Interviewer: What surface does this nanobody cover, and on which target?

Designer: It covers a patch of helices and neighbouring loops on a STAS domain-containing protein from Streptomyces. Every structure and outcome here is computed, and none comes from a measurement.

Interviewer: The target sequence is: MSLDGAVTTSRDAGAVTDGQVGGRLPDRTAVARYEAHGTGVVVAHGSYDMQTVAPLATALGTAAEKYRKVVLDVSGVTFADSSFLNLLILTHRTTDLRLAGPTPQVKRILEITGVDTVLEVRETVEDAAAC

The starting nanobody is: QVQLQESGGGLVQAGGSLRLSCAASGYTSGILNIAWYRQAPGKEREFVAAIKRDGDTAYADSVKGRFTISRDNAKNTVYLQMNSLKPEDTAVYYCAALRVLEGEFYDYWGQGTQVTVSS

The two are predicted to dock like this:
Amino acid sequence: MSLDGAVTTSRDAGAVTDGQVGGRLPDRTAVARYEAHGTGVVVAHGSYDMQTVAPLATALGTAAEKYRKVVLDVSGVTFADSSFLNLLILTHRTTDLRLAGPTPQVKRILEITGVDTVLEVRETVEDAAAC
Amino acid sequence: QVQLQESGGGLVQAGGSLRLSCAASGYTSGILNIAWYRQAPGKEREFVAAIKRDGDTAYADSVKGRFTISRDNAKNTVYLQMNSLKPEDTAVYYCAALRVLEGEFYDYWGQGTQVTVSS
Repeated sequence: MSLDGAVTTSRDAGAVTDGQVGGRLPDRTAVARYEAHGTGVVVAHGSYDMQTVAPLATALGTAAEKYRKVVLDVSGVTFADSSFLNLLILTHRTTDLRLAGPTPQVKRILEITGVDTVLEVRETVEDAAAC
Repeated sequence: QVQLQESGGGLVQAGGSLRLSCAASGYTSGILNIAWYRQAPGKEREFVAAIKRDGDTAYADSVKGRFTISRDNAKNTVYLQMNSLKPEDTAVYYCAALRVLEGEFYDYWGQGTQVTVSS
């Protein structure tokens, strides 16, 4: 299994000399994609709101065009609001979207809103891809 | 348009109590899902407690047993009773309403109220 180079977090491949480390304010979001057993996997990291959601939307849109099943690994997501939830629902309309590894913060918003009754949510990518 | 106003914040000694209020107004006709979040300087907002439309409640592990969320439907107000306060509870506390219309999610946020717990 290897990462597809079409969409990567530009920061994972190379260090920014000024660094997102050490001097930057809010959490930097990061998105990566790979394939597992014919399923597209998108990995999200960071805090998602209206200001930060666009790169994830691009990655999910790209994955949805290529795969009939997409797993979003949210194990690195520390905060999410309604912009994140709306992106999930919009993506699910175009592909079979599953979530893997929600943090306690993400579990709370999924539960409060009932999104966990609409999408398959599993503890691991492997489990989400299998169901 | 839903508008939310927090009140009840202030300075309190460790071990003390405060009760926060979140008053809802505007174009609301019914019962909202209301959640409390908090944000300390330099930290991300974190979930504290929620009361759903159906009355179910949820709490962050860090506040279970110390905080209680409740609702007075006649006043369109949600309360957060905070007992046994600790310095780490110091934060701006926000109430938020999450609403679903036609399969889309909307959140409305209050301006926040400062809670400061001195040791």

Numbering is sequential along each chain, without an antibody scheme, and all changes are in the binder. How does a mutant with Asn33Ala in CDR1 and Glu104Arg in CDR3 fare?

Designer: Computed binding goes up sharply, making this the reference, the design that later changes are built on and compared with. Ala33 keeps asparagine's contact with target Ile112, while Arg104 rests against target Asn86, which glutamate only grazes. The pose shifts: binder Leu32 reaches target Thr113, and binder Phe47 and Ala50 leave Ile112. Neither change can be credited alone.

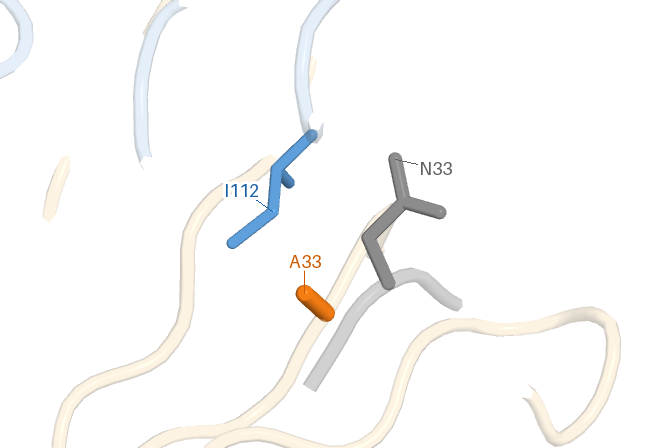
Asn33Ala beside target Ile112, with the old side chain gray, the new one orange and target residues blue. Each close-up shows one of several predicted models, with close polar atoms joined by dashes; the description keeps to bonds found in a majority of the models.

Interviewer: What about Arg104Tyr with Phe105Tyr, both in CDR3?

Designer: That mutant is expected to be a weaker binder. Tyr104 still meets target Asn86, and Tyr105 covers the same target residues as phenylalanine, including Leu85 and Val115, but loses a backbone hydrogen bond to target Ser82. A hydroxyl may suit that greasy patch poorly, though either change could be responsible.

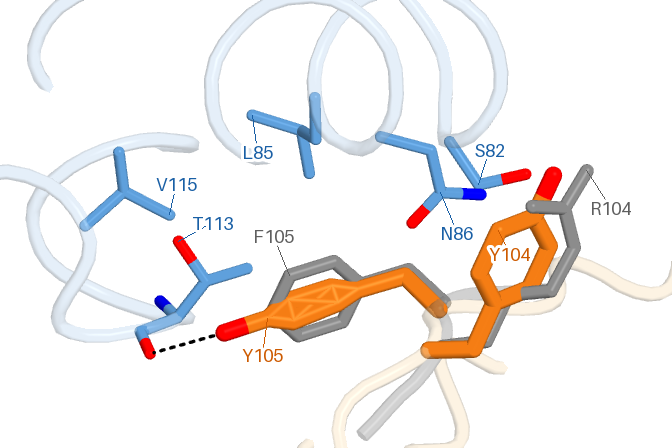
Phe105Tyr and Arg104Tyr with target Ser82, Leu85, Asn86, Thr113 and Val115.

Interviewer: And Tyr106Phe, next along the loop?

Designer: It is predicted to be tolerated, without gain, so the reference keeps tyrosine. Either ring only brushes target Ser82, suggesting that the hydroxyl contributes little.

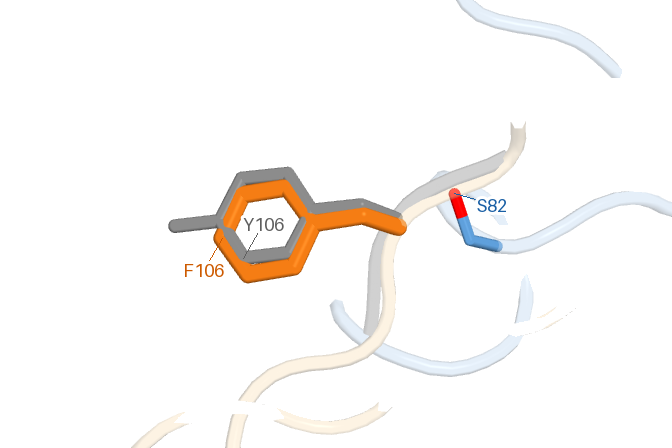
Tyr106Phe beside target Ser82.

Interviewer: What does Asp107His do in CDR3?

Designer: Computed binding goes up, and His107 joins the reference. Aspartate sits close to target Asp81, placing two negative charges together. Histidine probably relieves that repulsion, while still lying against Asp81 and keeping two of the three hydrogen bonds to target Ser82, including one to its backbone.

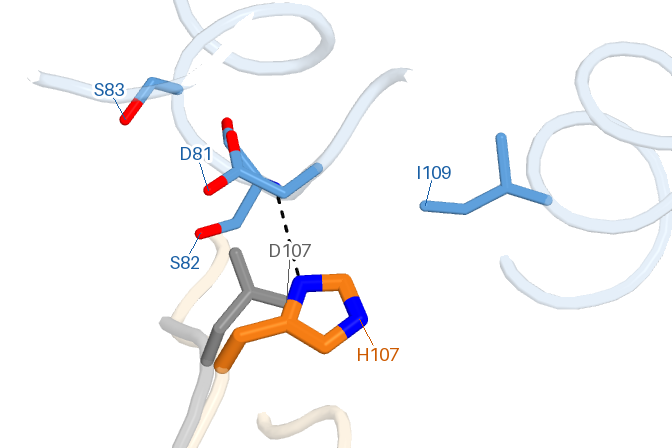
Asp107His with target Asp81, Ser82, Ser83 and Ile109.

Interviewer: How about Ala58Asn in CDR2?

Designer: Computed binding stays about level, and alanine remains. Asparagine turns a marginal contact with target Arg108 into a hydrogen bond, and binder Arg45 gains a salt bridge to target Asp49. Such polar contacts may only repay the cost of shedding water.

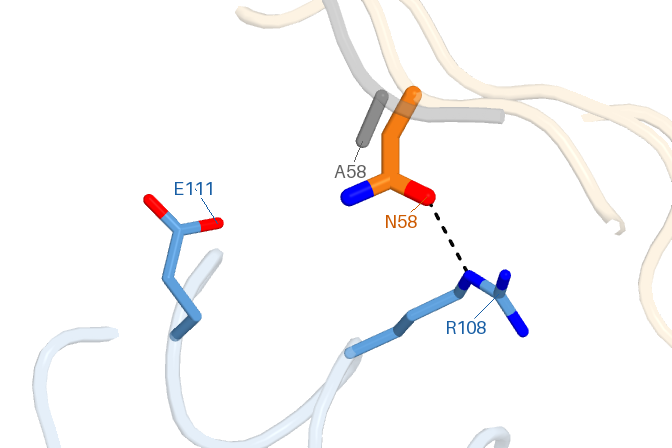
Ala58Asn with target Arg108 and Glu111.

Interviewer: What happens with Phe105Gly?

Designer: It is predicted to be severely damaging. Phenylalanine lies against target Ser82, Leu85, Thr113 and Val115, whereas the mutant cannot be placed reliably on the target. Glycine removes the ring and may also loosen the loop.

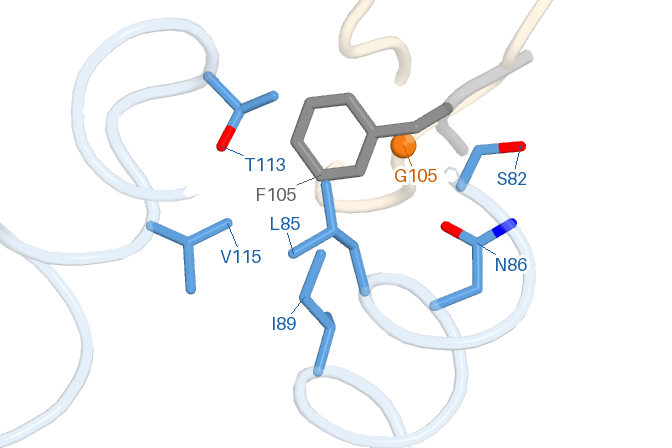
Phe105Gly with target Ser82, Leu85, Asn86, Ile89, Thr113 and Val115.

Interviewer: And His107Tyr?

Designer: Computed binding goes down steeply. Tyrosine still touches target Asp81 and Ser82, but both hydrogen bonds to Ser82 disappear. Its larger ring lacks histidine's nitrogens and presumably cannot reproduce that bonding geometry.

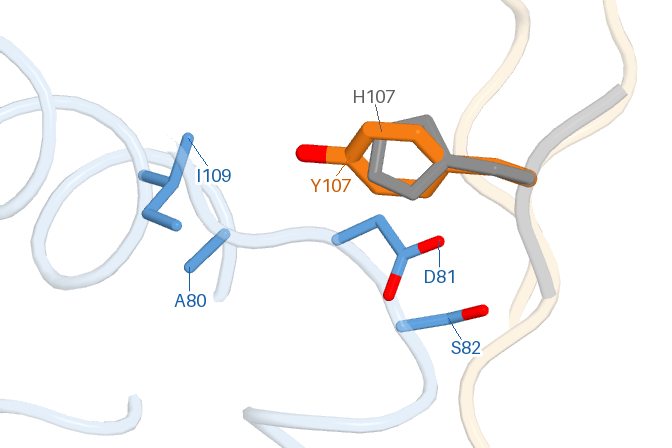
His107Tyr with target Ala80, Asp81, Ser82 and Ile109.

Interviewer: How does Phe105Ala compare with the reference?

Designer: A much weaker binder is expected. Alanine keeps the backbone hydrogen bond to target Asn86 and still touches Ser82 and Leu85, but falls short of target Thr113 and Val115. Binder Leu32 also loses Thr113. The backbone bond apparently cannot make up for the missing ring.

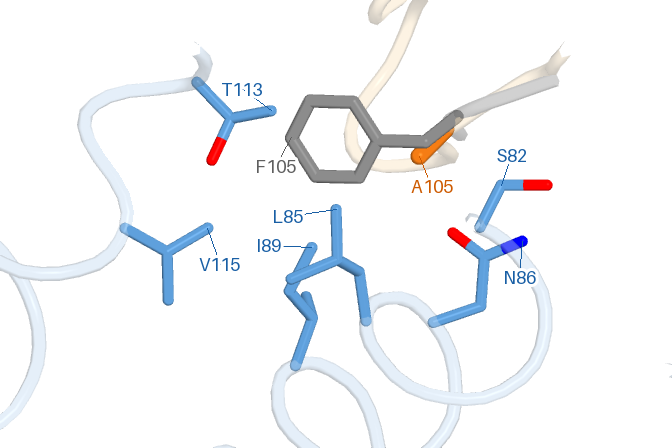
Phe105Ala with target Ser82, Leu85, Asn86, Ile89, Thr113 and Val115.

Interviewer: What about Arg104Pro?

Designer: Computed binding falls a long way. In this reference arginine only skims target Asn86, as does proline, so contacts do not explain the result. Proline restricts the backbone and may strain the loop beside binder Phe105.

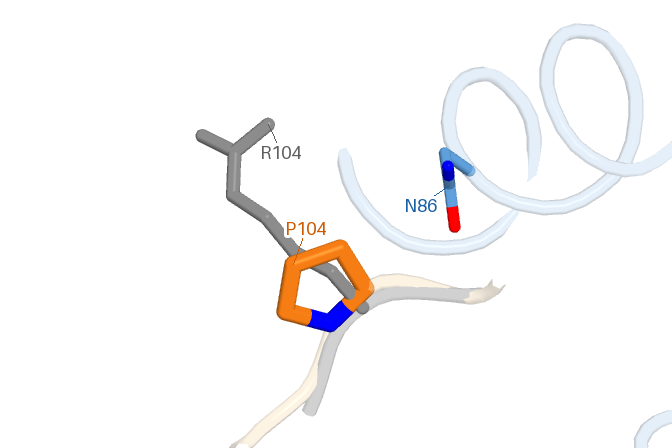
Arg104Pro beside target Asn86.

Interviewer: What do Lys52Tyr and Arg53Lys do together in CDR2?

Designer: The pair is predicted to be damaging. Lys52 lightly touches target Glu111 and Ile112, and Arg53 has no stable partner. Both replacements meet Ile112, and Tyr52 also reaches target Arg108. But the pose shifts, separating framework residues Glu44, Arg45 and Phe47 from target Thr78, Phe79 and Arg108, respectively. Those losses may outweigh the gains.

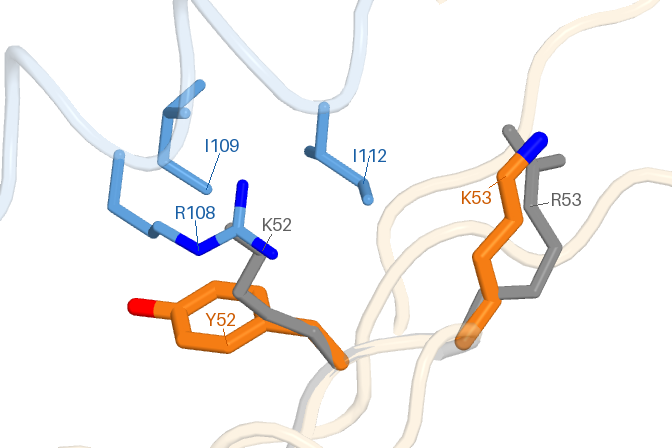
Lys52Tyr and Arg53Lys with target Arg108, Ile109 and Ile112, the old binder overlaid on the new pose.

Interviewer: And Ala33Leu in CDR1?

Designer: Computed binding goes down. Leucine makes fuller contact with target Ile112 than alanine does, so the contacts offer no clear cause. There may be too little room for a larger side chain to sit comfortably.

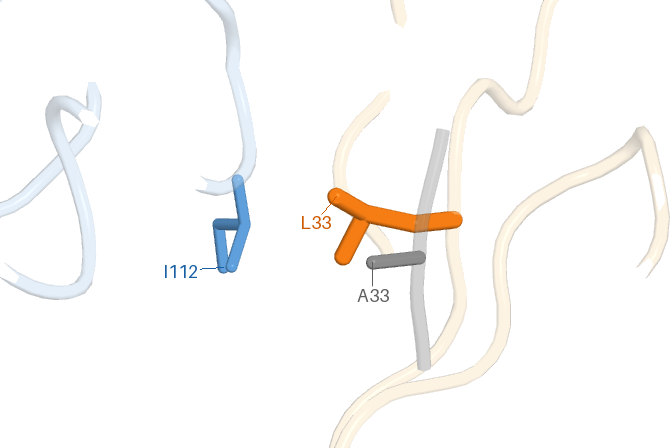
Ala33Leu beside target Ile112.

Interviewer: How does Lys52Val fare?

Designer: This mutant is expected to bind more weakly. Valine settles against target Ile112 but gives up lysine's light contact with target Glu111. Losing a positive charge near that acidic residue is a plausible cost.

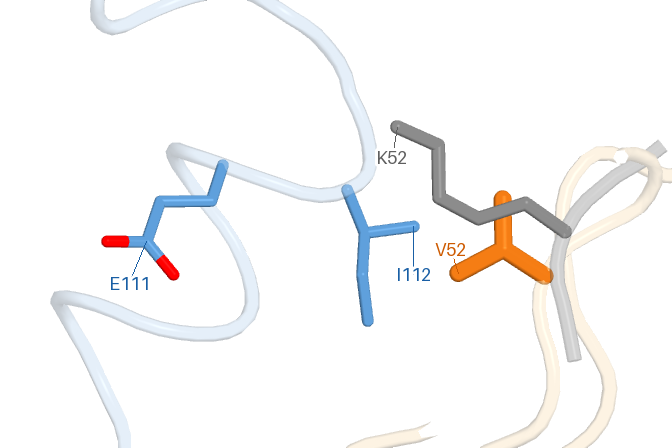
Lys52Val with target Glu111 and Ile112.

Interviewer: What about Tyr59Phe in CDR2 combined with Phe105Ile?

Designer: Together they are predicted to be very damaging. Position 59 keeps its backbone hydrogen bond to target Arg108, while Ile105 misses target Val115 and binder Leu32 leaves target Thr113. The shorter, branched isoleucine is the likelier cause, given the other mutants at 105, but it is not isolated here.

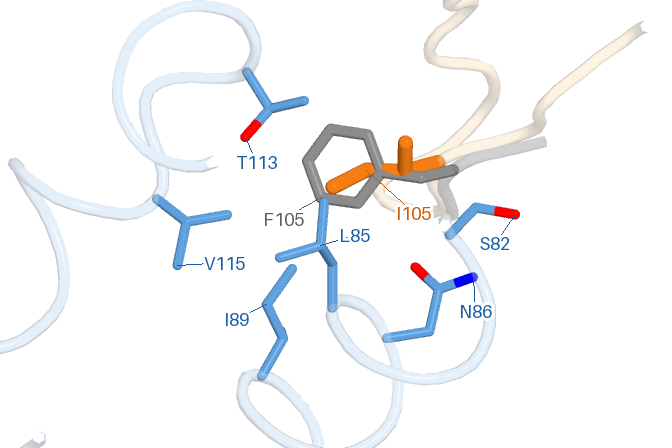
Phe105Ile with target Ser82, Leu85, Asn86, Ile89, Thr113 and Val115.

Interviewer: And Lys52Tyr by itself?

Designer: Computed binding goes down heavily. Tyrosine again lies against target Arg108 and Ile112, and the same framework contacts vanish as the pose shifts. New salt bridges from binder Asp54 and Asp56 to Arg108 apparently do not compensate. Since the double mutant suffers less, Arg53Lys seems to soften the effect of tyrosine.

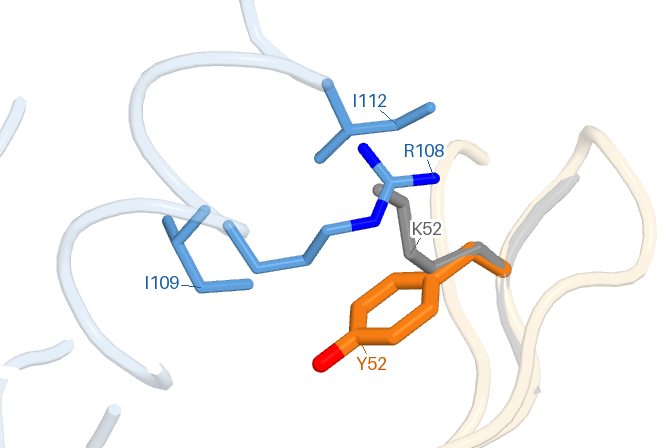
Lys52Tyr with target Arg108, Ile109 and Ile112, the old binder overlaid on the new pose.

Interviewer: What does His107Gly do?

Designer: It is expected to give a far weaker binder. Glycine's backbone still bonds to target Ser82, but histidine's side-chain hydrogen bond and its packing against target Asp81 and Ser82 are gone. Merely avoiding a negative charge here seems insufficient.

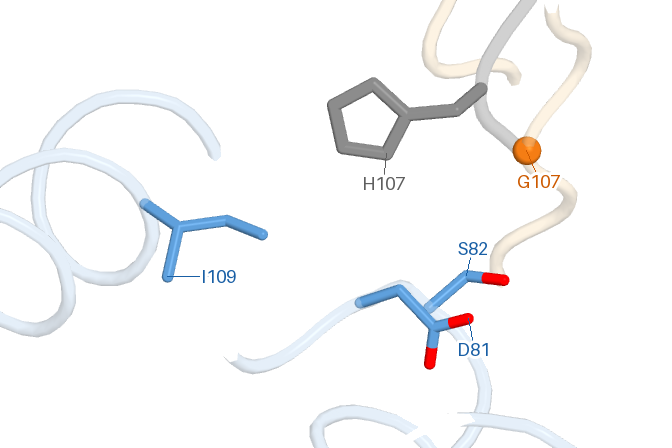
His107Gly with target Asp81, Ser82 and Ile109.

Interviewer: And Ala58Asp?

Designer: The change is predicted to be advantageous and enters the reference. Where alanine hardly reaches target Arg108, aspartate rests against it and forms a salt bridge. Asparagine, similar in size but neutral, brings no gain, so charge is the likely reason. Binder Tyr37 and Glu44 also gain hydrogen bonds to target Gln105 and Ser47, respectively.

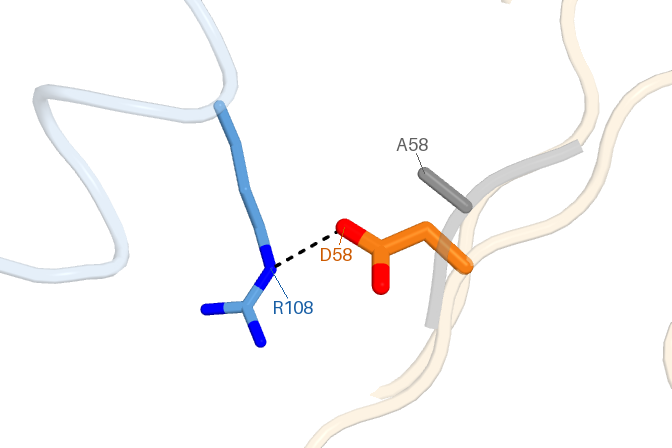
Ala58Asp beside target Arg108.

Interviewer: How about Leu32Ile in CDR1 with His107Phe?

Designer: Computed binding drops sharply. Ile32 preserves the contact with target Thr113. Phe107 extends to target Leu85 and Ile109 but loses both hydrogen bonds to Ser82, and the pose shifts. The resemblance to His107Tyr points to position 107, though Leu32Ile may contribute.

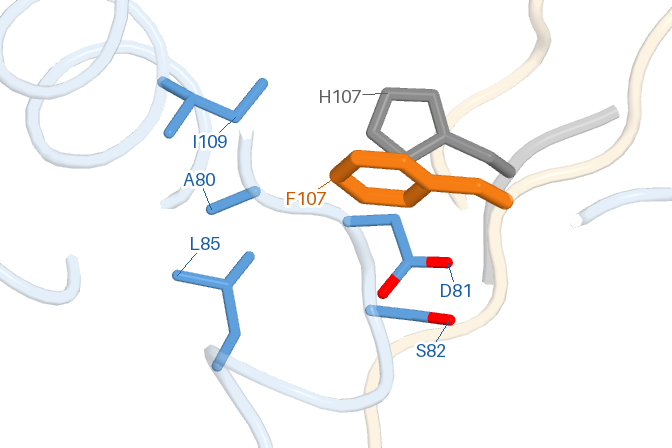
His107Phe with target Ala80, Asp81, Ser82, Leu85 and Ile109.

Interviewer: What happens with Phe105Met?

Designer: It is predicted to be strongly damaging. Like phenylalanine, methionine reaches target Leu85, Thr113 and Val115, and it even adds a backbone hydrogen bond to Ser82, so the contacts leave the loss largely unexplained. A flexible chain may fill this site less well than a rigid, flat ring.

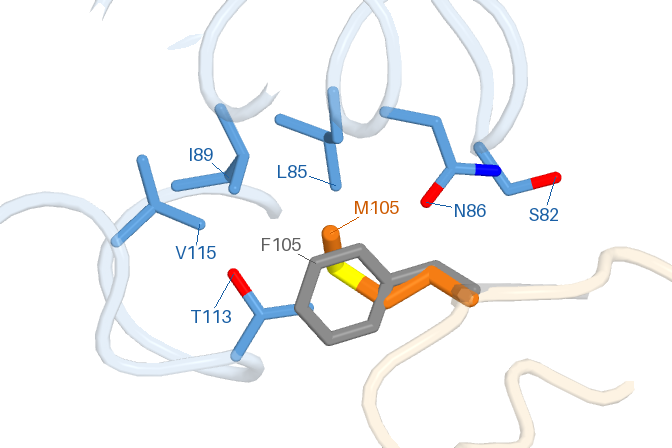
Phe105Met with target Ser82, Leu85, Asn86, Ile89, Thr113 and Val115.

Interviewer: Which design ranks highest overall?

Designer: The one carrying Asn33Ala, Ala58Asp, Glu104Arg and Asp107His. It is expected to be a much stronger binder than the start, and its interface is confidently predicted.

Its sequence is: QVQLQESGGGLVQAGGSLRLSCAASGYTSGILAIAWYRQAPGKEREFVAAIKRDGDTDYADSVKGRFTISRDNAKNTVYLQMNSLKPEDTAVYYCAALRVLEGRFYHYWGQGTQVTVSS

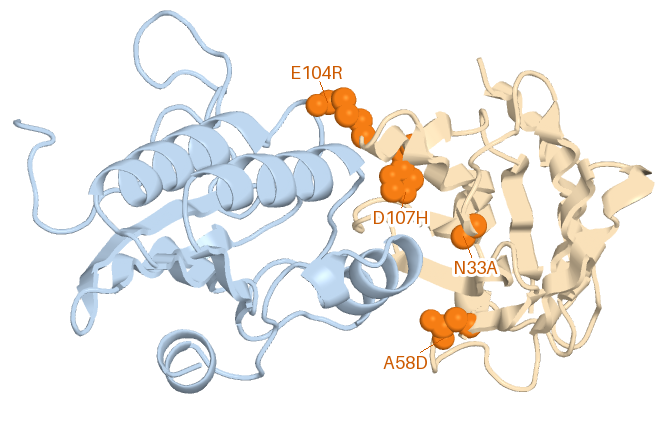
The whole final complex, with the target pale blue, the binder pale orange and side chains that differ from the start as orange spheres.

Interviewer: So what does this target want from a binder?

Designer: The predictions favor two anchors in CDR3. One is phenylalanine at 105, spanning target Ser82, Leu85, Thr113 and Val115. The other is histidine at 107, hydrogen bonding to Ser82 without setting a negative charge beside target Asp81.

In CDR2 they favor complementary charges: aspartate at 58 for target Arg108, and lysine at 52, which forms a salt bridge with target Glu111 in the final model. A small alanine at 33 against target Ile112 and arginine at 104 against target Asn86 are favored as a pair. Framework residues Tyr37, Arg45 and Trp109 cover target Phe79.

The predictions argue against smaller or flexible residues at 105, glycine or larger rings at 107, proline at 104, leucine at 33, and valine or tyrosine at 52. Extra contacts alone are a poor guide to computed binding, especially when they come at the expense of the Ser82 hydrogen bonds or the framework's contacts with the target.